# Changing a nanobody against a DUF3253 domain-containing protein

The target is a DUF3253 domain-containing protein from Cyclobacteriaceae, possibly one domain of it: MENHSILETAILEMGRIKGENSFLPSEVAQWIYPQDWRYFMPELLDAMMALYKKGKIMITLNGDPIDPKGKIEGLIRITLIEQTK

The starting binder is a nanobody (VHH): DVQLVESGGGLVHPGGSLRLSCAASGRTSSINFMGWFRQAPGKDREFVAAILLSLGFSYYADSVQGRFTISRDNDKNSVYLQMNSLKPEDTAVYYCAAKERYSLLRSESSWDYWGRGTQVTVSS

A model of the two together, with the target as the first chain:
Amino acid sequence: MENHSILETAILEMGRIKGENSFLPSEVAQWIYPQDWRYFMPELLDAMMALYKKGKIMITLNGDPIDPKGKIEGLIRITLIEQTK
Amino acid sequence: DVQLVESGGGLVHPGGSLRLSCAASGRTSSINFMGWFRQAPGKDREFVAAILLSLGFSYYADSVQGRFTISRDNDKNSVYLQMNSLKPEDTAVYYCAAKERYSLLRSESSWDYWGRGTQVTVSS
């Protein structure tokens, strides 16, 4: 099994549940931390970027794939590409 | 529409190598992944390998990991499957496939375009 943080694991699990459907980063945070999710958004976004760099997820901004070097601003959505074993 | 044409299949001895090619034509700007599935006699079509055309991430079925390598040539709208250390269990019709959606790769139902297939036979 690849080493994933707790937040990376949560993103992957939500992706498995969503299947072919995209989801918002905040949906994962709200799922894990319903009362404090806003405080964990920076860490969640870091975990999201780690998974993206590994090819496990795709991130779209306004429907288009993000620039891997660009700043993340606006409505982003996550889609699972590769499940962990 | 996207059309996919496979080539490179054939008969080889166990331990041998083959290189499959797939050329895409038509509305190719709409596809984001290309890949390969295979179907052995009496079995369901199964995922073999895929590549994300924009970034080059490659993905493999466990049964071929370390033996097969997928690569791309975006200028020719083509992908290649280098198959090394071939086993009789690799005998199948190999299908090139293309996918528009960013979603899970291993389900054949999520792939939009399919080639006609090329036969690979590994036999002594």
């Amino acid at each position: 099994m690849e080493n994933h943080s707790i937040l990376e694991t949560a993103i992957l699990e939500m992706g498995r549940i969503k299947g072919e459907n995209s989801f918002l980063p905040s949906e994962v945070a709200q799922w894990i931390y319903p009362q404090d999710w806003r405080y964990f958004m920076p860490e969640l976004l870091d975990a999201m970027m780690a998974l993206y760099k590994k090819g496990k997820i795709m991130i779209t901004l306004n429907g288009d794939p993000i620039d891997p070097k660009g700043k993340i601003e606006g409505l982003i959505r996550i889609t699972l590409i590769e499940q962990t074993k | 529409d996207v059309q996919l044409v496979e080539s490179g299949g054939g008969l080889v001895h166990p331990g041998g190598s083959l290189r499959l090619s797939c050329a895409a034509s038509g509305r190719t700007s709409s596809i984001n992944f290309m890949g390969w599935f295979r179907q052995a006699p009496g079995k369901d079509r199964e995922f073999v390998a895929a590549i994300l055309l924009s970034l080059g991430f490659s993905y493999y079925a466990d049964s071929v990991q370390g033996r097969f390598t997928i690569s791309r040539d975006n200028d020719k709208n083509s992908v290649y499957l280098q198959m090394n250390s071939l086993k009789p269990e690799d005998t199948a019709v190999y299908y090139c496939a293309a996918k528009e959606r960013y979603s899970l790769l291993r389900s054949e139902s999520s792939w939009d375009y399919w080639g006609r297939g090329t036969q690979v036979t590994v036999s002594s």

Numbering runs sequentially along each chain and follows no antibody scheme. All structures and binding effects here are computed rather than measured.

At the start, the binder's CDR2 covers target Y52 to G55 and M58, with binder Y59 also reaching target I81 and E82. CDR3 meets target E20, M58, P65 and the stretch from L80 to Q83. Binder F33 in CDR1 touches target I81, and framework D62 forms a salt bridge with target K85. Each candidate is built from and compared with the working design, meaning the best design so far. All changes are in the binder.

1. The binder bearing Y102E, S103Y and L105I in CDR3 is predicted to stick to the target less well than the starting design. Previously, binder Y102 lay against target M58 and P65, S103 hydrogen-bonded to target E20, and L105 touched target I81. The candidate has no reliable placement, so its contacts are unknown. A charge beside nonpolar M58 and P65 may be costly, but the changes cannot be judged separately.

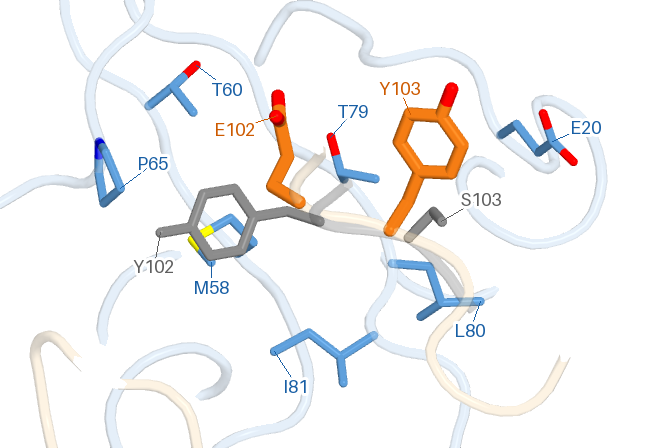
Y102E and S103Y near target E20, M58 and P65, with old side chains in gray, new ones in orange and target residues in blue. Dashes in these pictures mark polar contacts in a single prediction; a bond that most other predictions lack is treated as absent in the text.

2. The S103I variant is predicted to be the weaker binder. Isoleucine removes the hydroxyl that bonds to target E20, and its branched shape may offer too little in return. No dependable pose emerges to check this, and the starting design remains the working design.

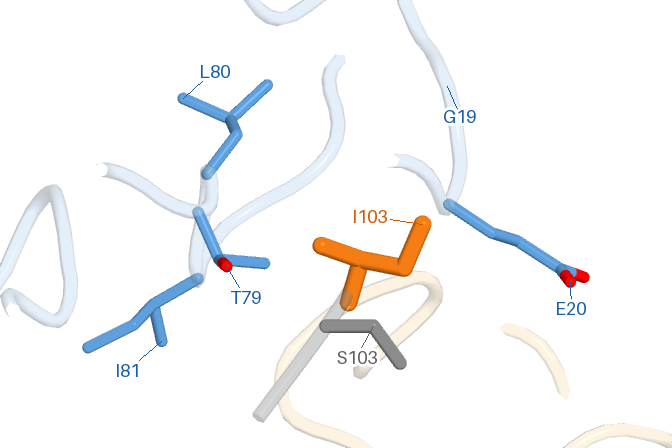
S103I beside target G19, E20 and L80.

3. L55Y and F57R in CDR2, with S103F, likely make the binder tighter. Binder position 55 trades target Y52 for the loop from P65 to P68, a plausible resting place for a ring. Binder R57 hydrogen-bonds to the backbone of target Y52 and K53, replacing phenylalanine's contact with K53 to G55. Binder F103 gives up serine's hydrogen bond but lies across target G19, E20 and L80.

Elsewhere, binder Y102 gains target T60, T79 and a hydrogen bond to the G63 backbone. Binder F33 loses target I81, while Y59 loses target E82 and its bond to G55. The changes share the credit, and all are carried forward.

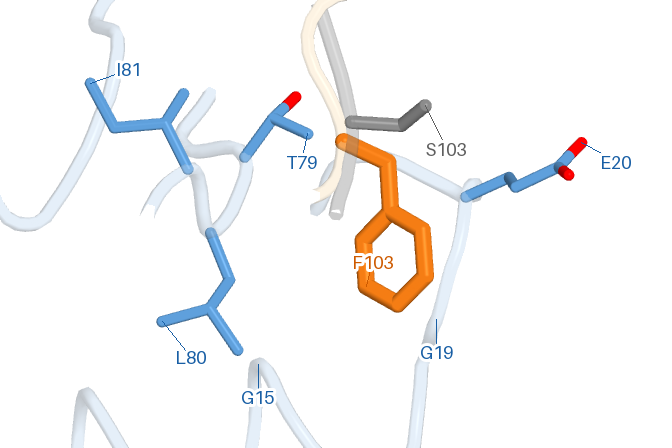
S103F with target G19, E20, T79 and L80.

4. Here L52I in CDR2 is examined. Predicted binding is greatly diminished. Binder L52 rests against target M58 and P65 in the working design, whereas the isoleucine variant cannot be placed with confidence. The two side chains are equally large and similarly nonpolar, so branching closer to the backbone may spoil the fit.

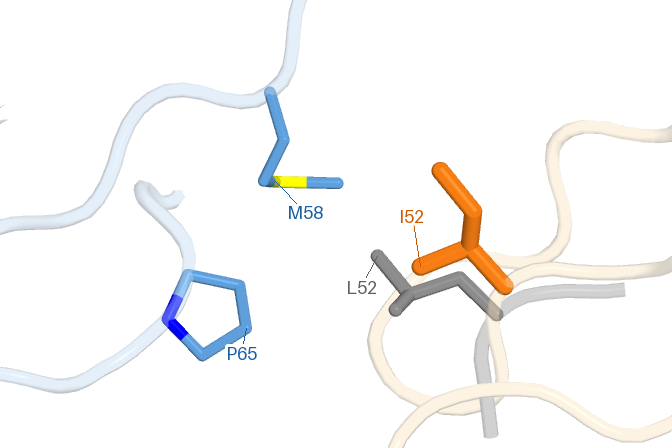
L52I next to target M58 and P65.

5. Relative to the working design, L52A probably binds far worse. The model gives no trustworthy arrangement, but alanine is presumably too short to cover target M58 and P65 as leucine does. Nonpolar character alone seems insufficient here.

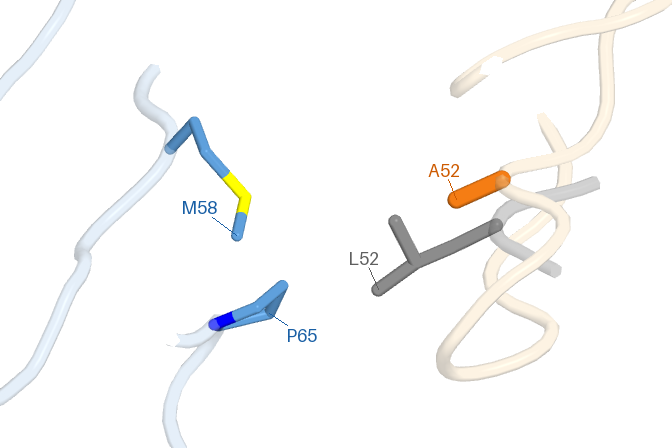
L52A with target M58 and P65.

6. The binder bearing N32K, Y102F and R106K is expected to stick better than the working design. Position 32 in CDR1 has no lasting target contact before or after. Binder F102 loses the hydroxyl's bond to target G63 but still covers M58, T60, P65 and T79, which suggests that the ring matters more. Binder K106 keeps arginine's salt bridge to target E82, with less surrounding contact, and F103 now reaches target T79. No single change can be credited, and all three enter the working design.

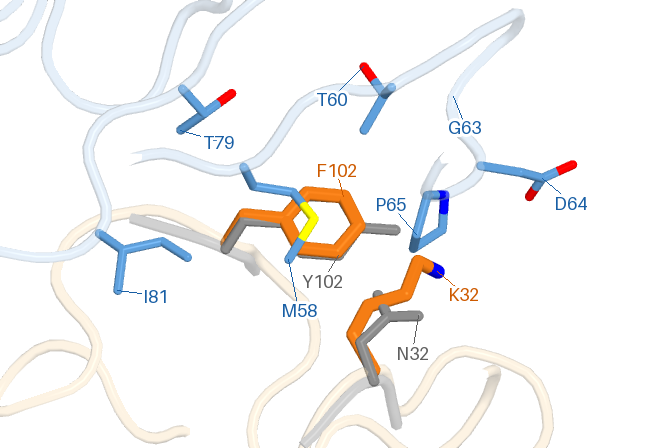
Y102F and N32K, shown with target M58, T60, G63, P65 and T79.

7. The R101Y variant, altered in CDR3, is predicted to be much the weaker binder. Binder R101 forms a salt bridge with target E20, which neutral tyrosine cannot do. Losing that pairing is a reasonable explanation, although the candidate's own position on the target is unresolved.

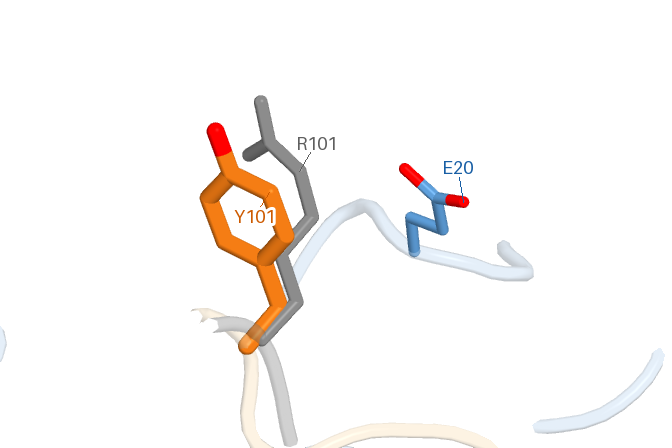
R101Y near target E20, with the variant laid onto the earlier design's pose.

8. Y59R in CDR2 likely makes the binder much looser. Binder Y59 leans against target I81, and the arginine variant yields no credible pose. A flexible, charged side chain may be a poor substitute for a ring beside this nonpolar residue.

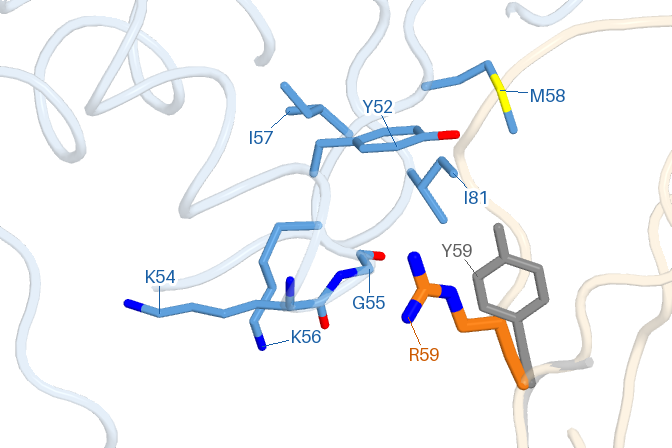
Y59R overlaid on the earlier design's pose, near target G55, M58 and I81.

9. Here R101K is examined. Computed binding is enhanced. Lysine preserves the salt bridge to target E20 and also settles its side chain against that residue. Together with R101Y, this suggests that the position needs a positive charge and that the slimmer lysine fits more closely. K101 joins the working design.

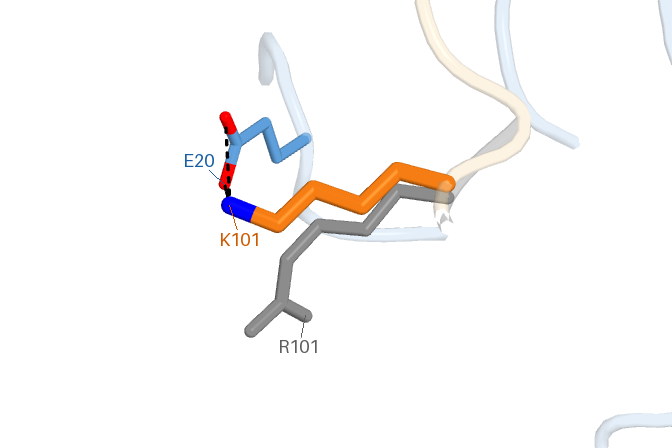
R101K beside target E20.

10. Relative to the working design, F102E, F103Y and L104E together probably bind far worse. Binder F102 and F103 cover target surface around M58, T79 and L80, while L104 touches target Q83 and bonds backbone to backbone with L80. No convincing complex is found for the candidate. Its new glutamates may both remove nonpolar contact and be repelled by target E20 and E82.

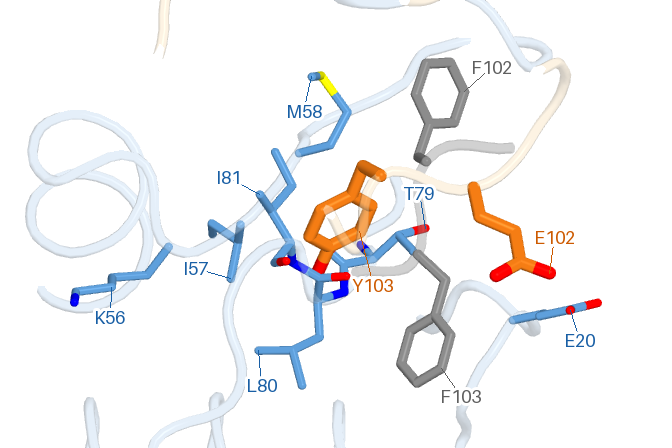
F102E and F103Y superposed on the earlier design's pose, with target E20, M58, T79 and L80.

11. The binder bearing F103N, L104Y and L105I is predicted to stick far less well. Binder N103 retains target E20 but loses G19, T79 and L80, and F102 also loses T79. Binder Y104 keeps leucine's contacts, adding target G19 and a backbone bond to I81. Like leucine, binder I105 touches target I81 and bonds to its backbone. Losing the ring at 103 is a plausible cause, though it is not isolated.

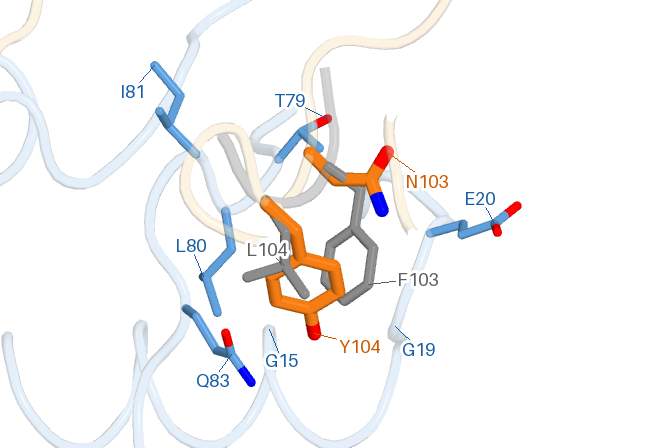
L104Y and F103N among target G19, E20, L80, I81 and Q83.

12. The R57F variant, which restores the starting residue, is modelled as a much weaker binder. Binder R57 hydrogen-bonds to the backbone of target Y52 and K53. Phenylalanine cannot, and it lies against target P68 instead. Binder L104 gains contact with target L80, apparently without compensating. This lone change supports a real contribution from arginine in the working design, probably through those hydrogen bonds.

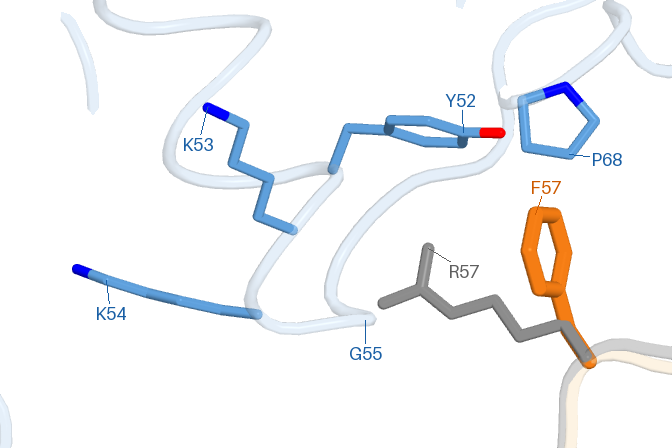
R57F with target Y52, K53 and P68.

13. L52F, Y55V and L104G likely make the binder far looser. The candidate's docking is too uncertain to give contacts. Phenylalanine may crowd target M58 and P65, and valine offers less surface than tyrosine to the target's P65 to P68 loop. Glycine removes the side chain that meets target Q83. Any of these could contribute.

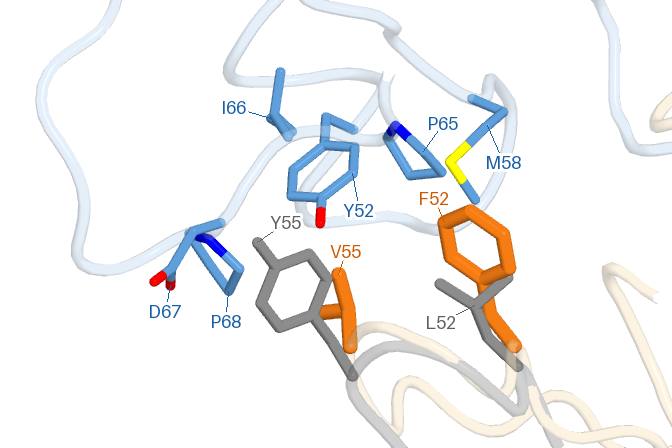
Y55V and L52F near target M58 and P65 to P68.

14. Here L52K, K101I and L105Y are examined. Expected binding is sharply diminished, and no binding geometry stands out. The changes put a charge where leucine meets target M58 and P65, remove the charge paired with target E20, and enlarge the side chain against target I81. The first two fit earlier losses at these positions, while the effect of L105Y is unknown.

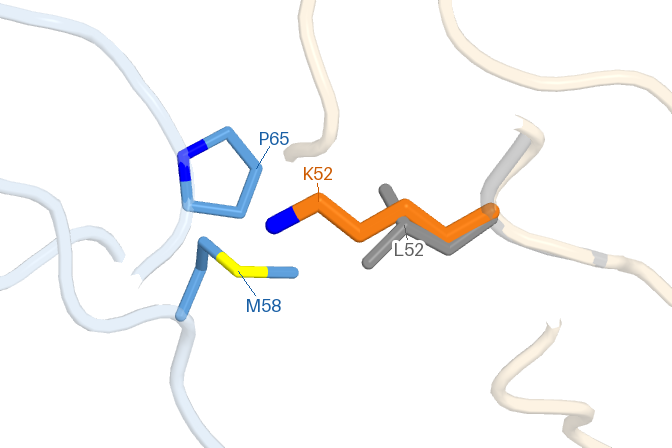
L52K placed on the earlier design's pose, beside target M58 and P65.

15. Relative to the working design, K101G, F103S and L104R together probably bind far worse. Binder G101 loses the salt bridge and makes no persistent contact, and S103 touches only target E20. Binder R104 forms its own salt bridge with E20 and keeps target Q83, while its backbone bond shifts from target L80 to I81. Supplying the charge from another position does not appear to offset the combined losses.

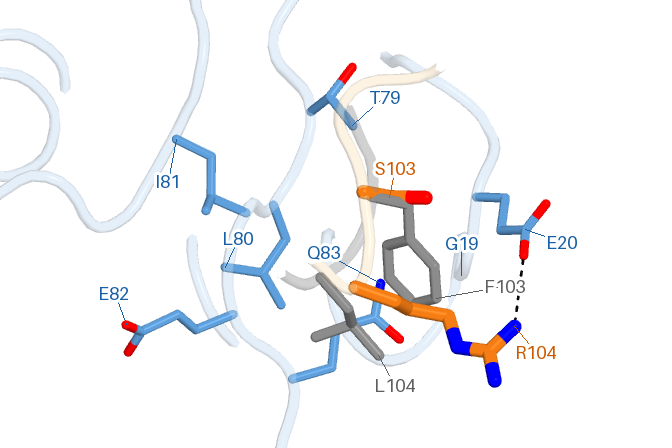
F103S and L104R with target E20, L80, I81 and Q83.

16. The binder bearing Y59A, F102L and L105Y is predicted to stick much less well. Binder Y59 only grazes target G55, M58 and I81 in the working design, whereas F102 covers the patch around target M58 and L105 rests against I81. Removing two rings and adding one elsewhere may upset the fit, but without a reliable pose the cause stays open.

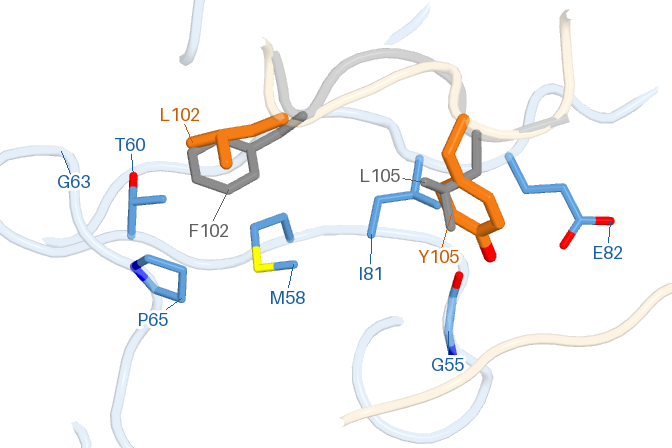
F102L and L105Y set onto the earlier design's pose, near target M58, P65 and I81.

17. The variant with F33I, F102R and F103Y is computed to be much the weaker binder, and its placement is uncertain. Binder F33 only brushes target M58 and I81, though it might help shape the binder's loops. Arginine at 102 would bring charge to an uncharged patch, and tyrosine at 103 adds a hydroxyl to the ring near target E20 and L80. Their separate effects are unknown.

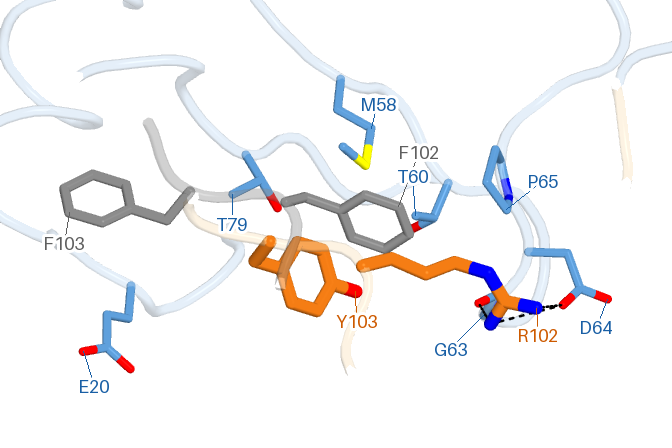
F102R and F103Y with target E20, M58, P65 and T79.

18. Y55D, F103Y and L104A likely make the binder much looser. Binder D55 leaves the target's P65 to P68 loop, perhaps repelled by D67, and only skims target Y52. Binder Y103 keeps target G19, E20 and L80 but loses T79. Binder A104 loses target Q83, and its backbone bond moves from L80 to I81.

Nearby, binder L52 loses target P65, and R57 loses its bond to target K53 while gaining contact with Y52. Binder Y59 regains its bond to target G55. The pattern suggests that CDR2 has shifted, with no one change clearly responsible.

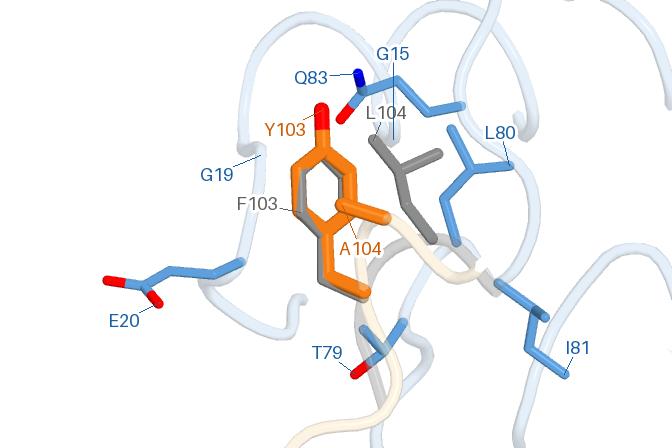
F103Y and L104A among target G19, E20, L80, I81 and Q83.

19. Here L52W is examined. Predicted binding is greatly diminished, and the complex has no well-defined arrangement. Tryptophan may be too bulky for the space leucine fills against target M58 and P65. Smaller, differently branched and larger side chains all fare badly here, which points to a need for a particular shape.

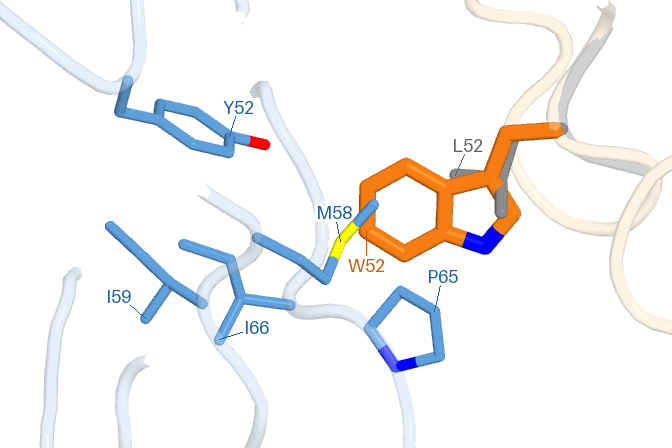
L52W fitted onto the earlier design's pose, near target Y52, M58 and P65.

The best design overall is candidate 9, carrying N32K, L55Y, F57R, R101K, Y102F, S103F and R106K. It is predicted to bind far better than the start, with a confidently modelled interface.

Its sequence is: DVQLVESGGGLVHPGGSLRLSCAASGRTSSIKFMGWFRQAPGKDREFVAAILLSYGRSYYADSVQGRFTISRDNDKNSVYLQMNSLKPEDTAVYYCAAKEKFFLLKSESSWDYWGRGTQVTVSS

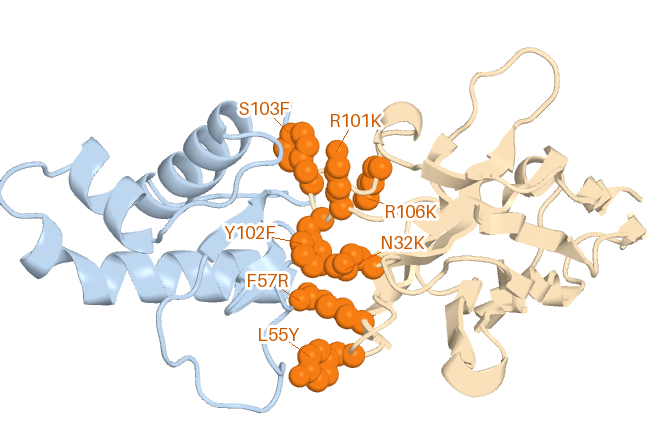
The whole final complex, with the target in pale blue, the binder in pale orange and side chains that differ from the start as orange spheres.

For this target, the predictions favor nonpolar and aromatic side chains supported by well-placed positive charges. In the binder's CDR2, they favor leucine at 52 against target M58 and P65, tyrosine at 55 along target P65 to P68, and arginine at 57 bonding to the backbone of target Y52 and K53. Binder Y59 appears worth keeping despite its light contact.

In CDR3, they favor lysines at 101 and 106, paired with target E20 and E82. Phenylalanine suits 102, over target M58, T60, P65 and T79, and also 103, over target G19, E20, T79 and L80. Binder L104 and L105 form backbone hydrogen bonds with target L80 and I81, and their side chains meet Q83 and I81.

The clearest things to avoid, in these predictions, are reshaping binder L52, putting arginine at 59, and exchanging the positive side chain at 57 or 101 for a ring. Charge at 102, small side chains or tyrosine at 103, and loss of the ring at 55 also look unfavorable, though that evidence comes only from combined changes.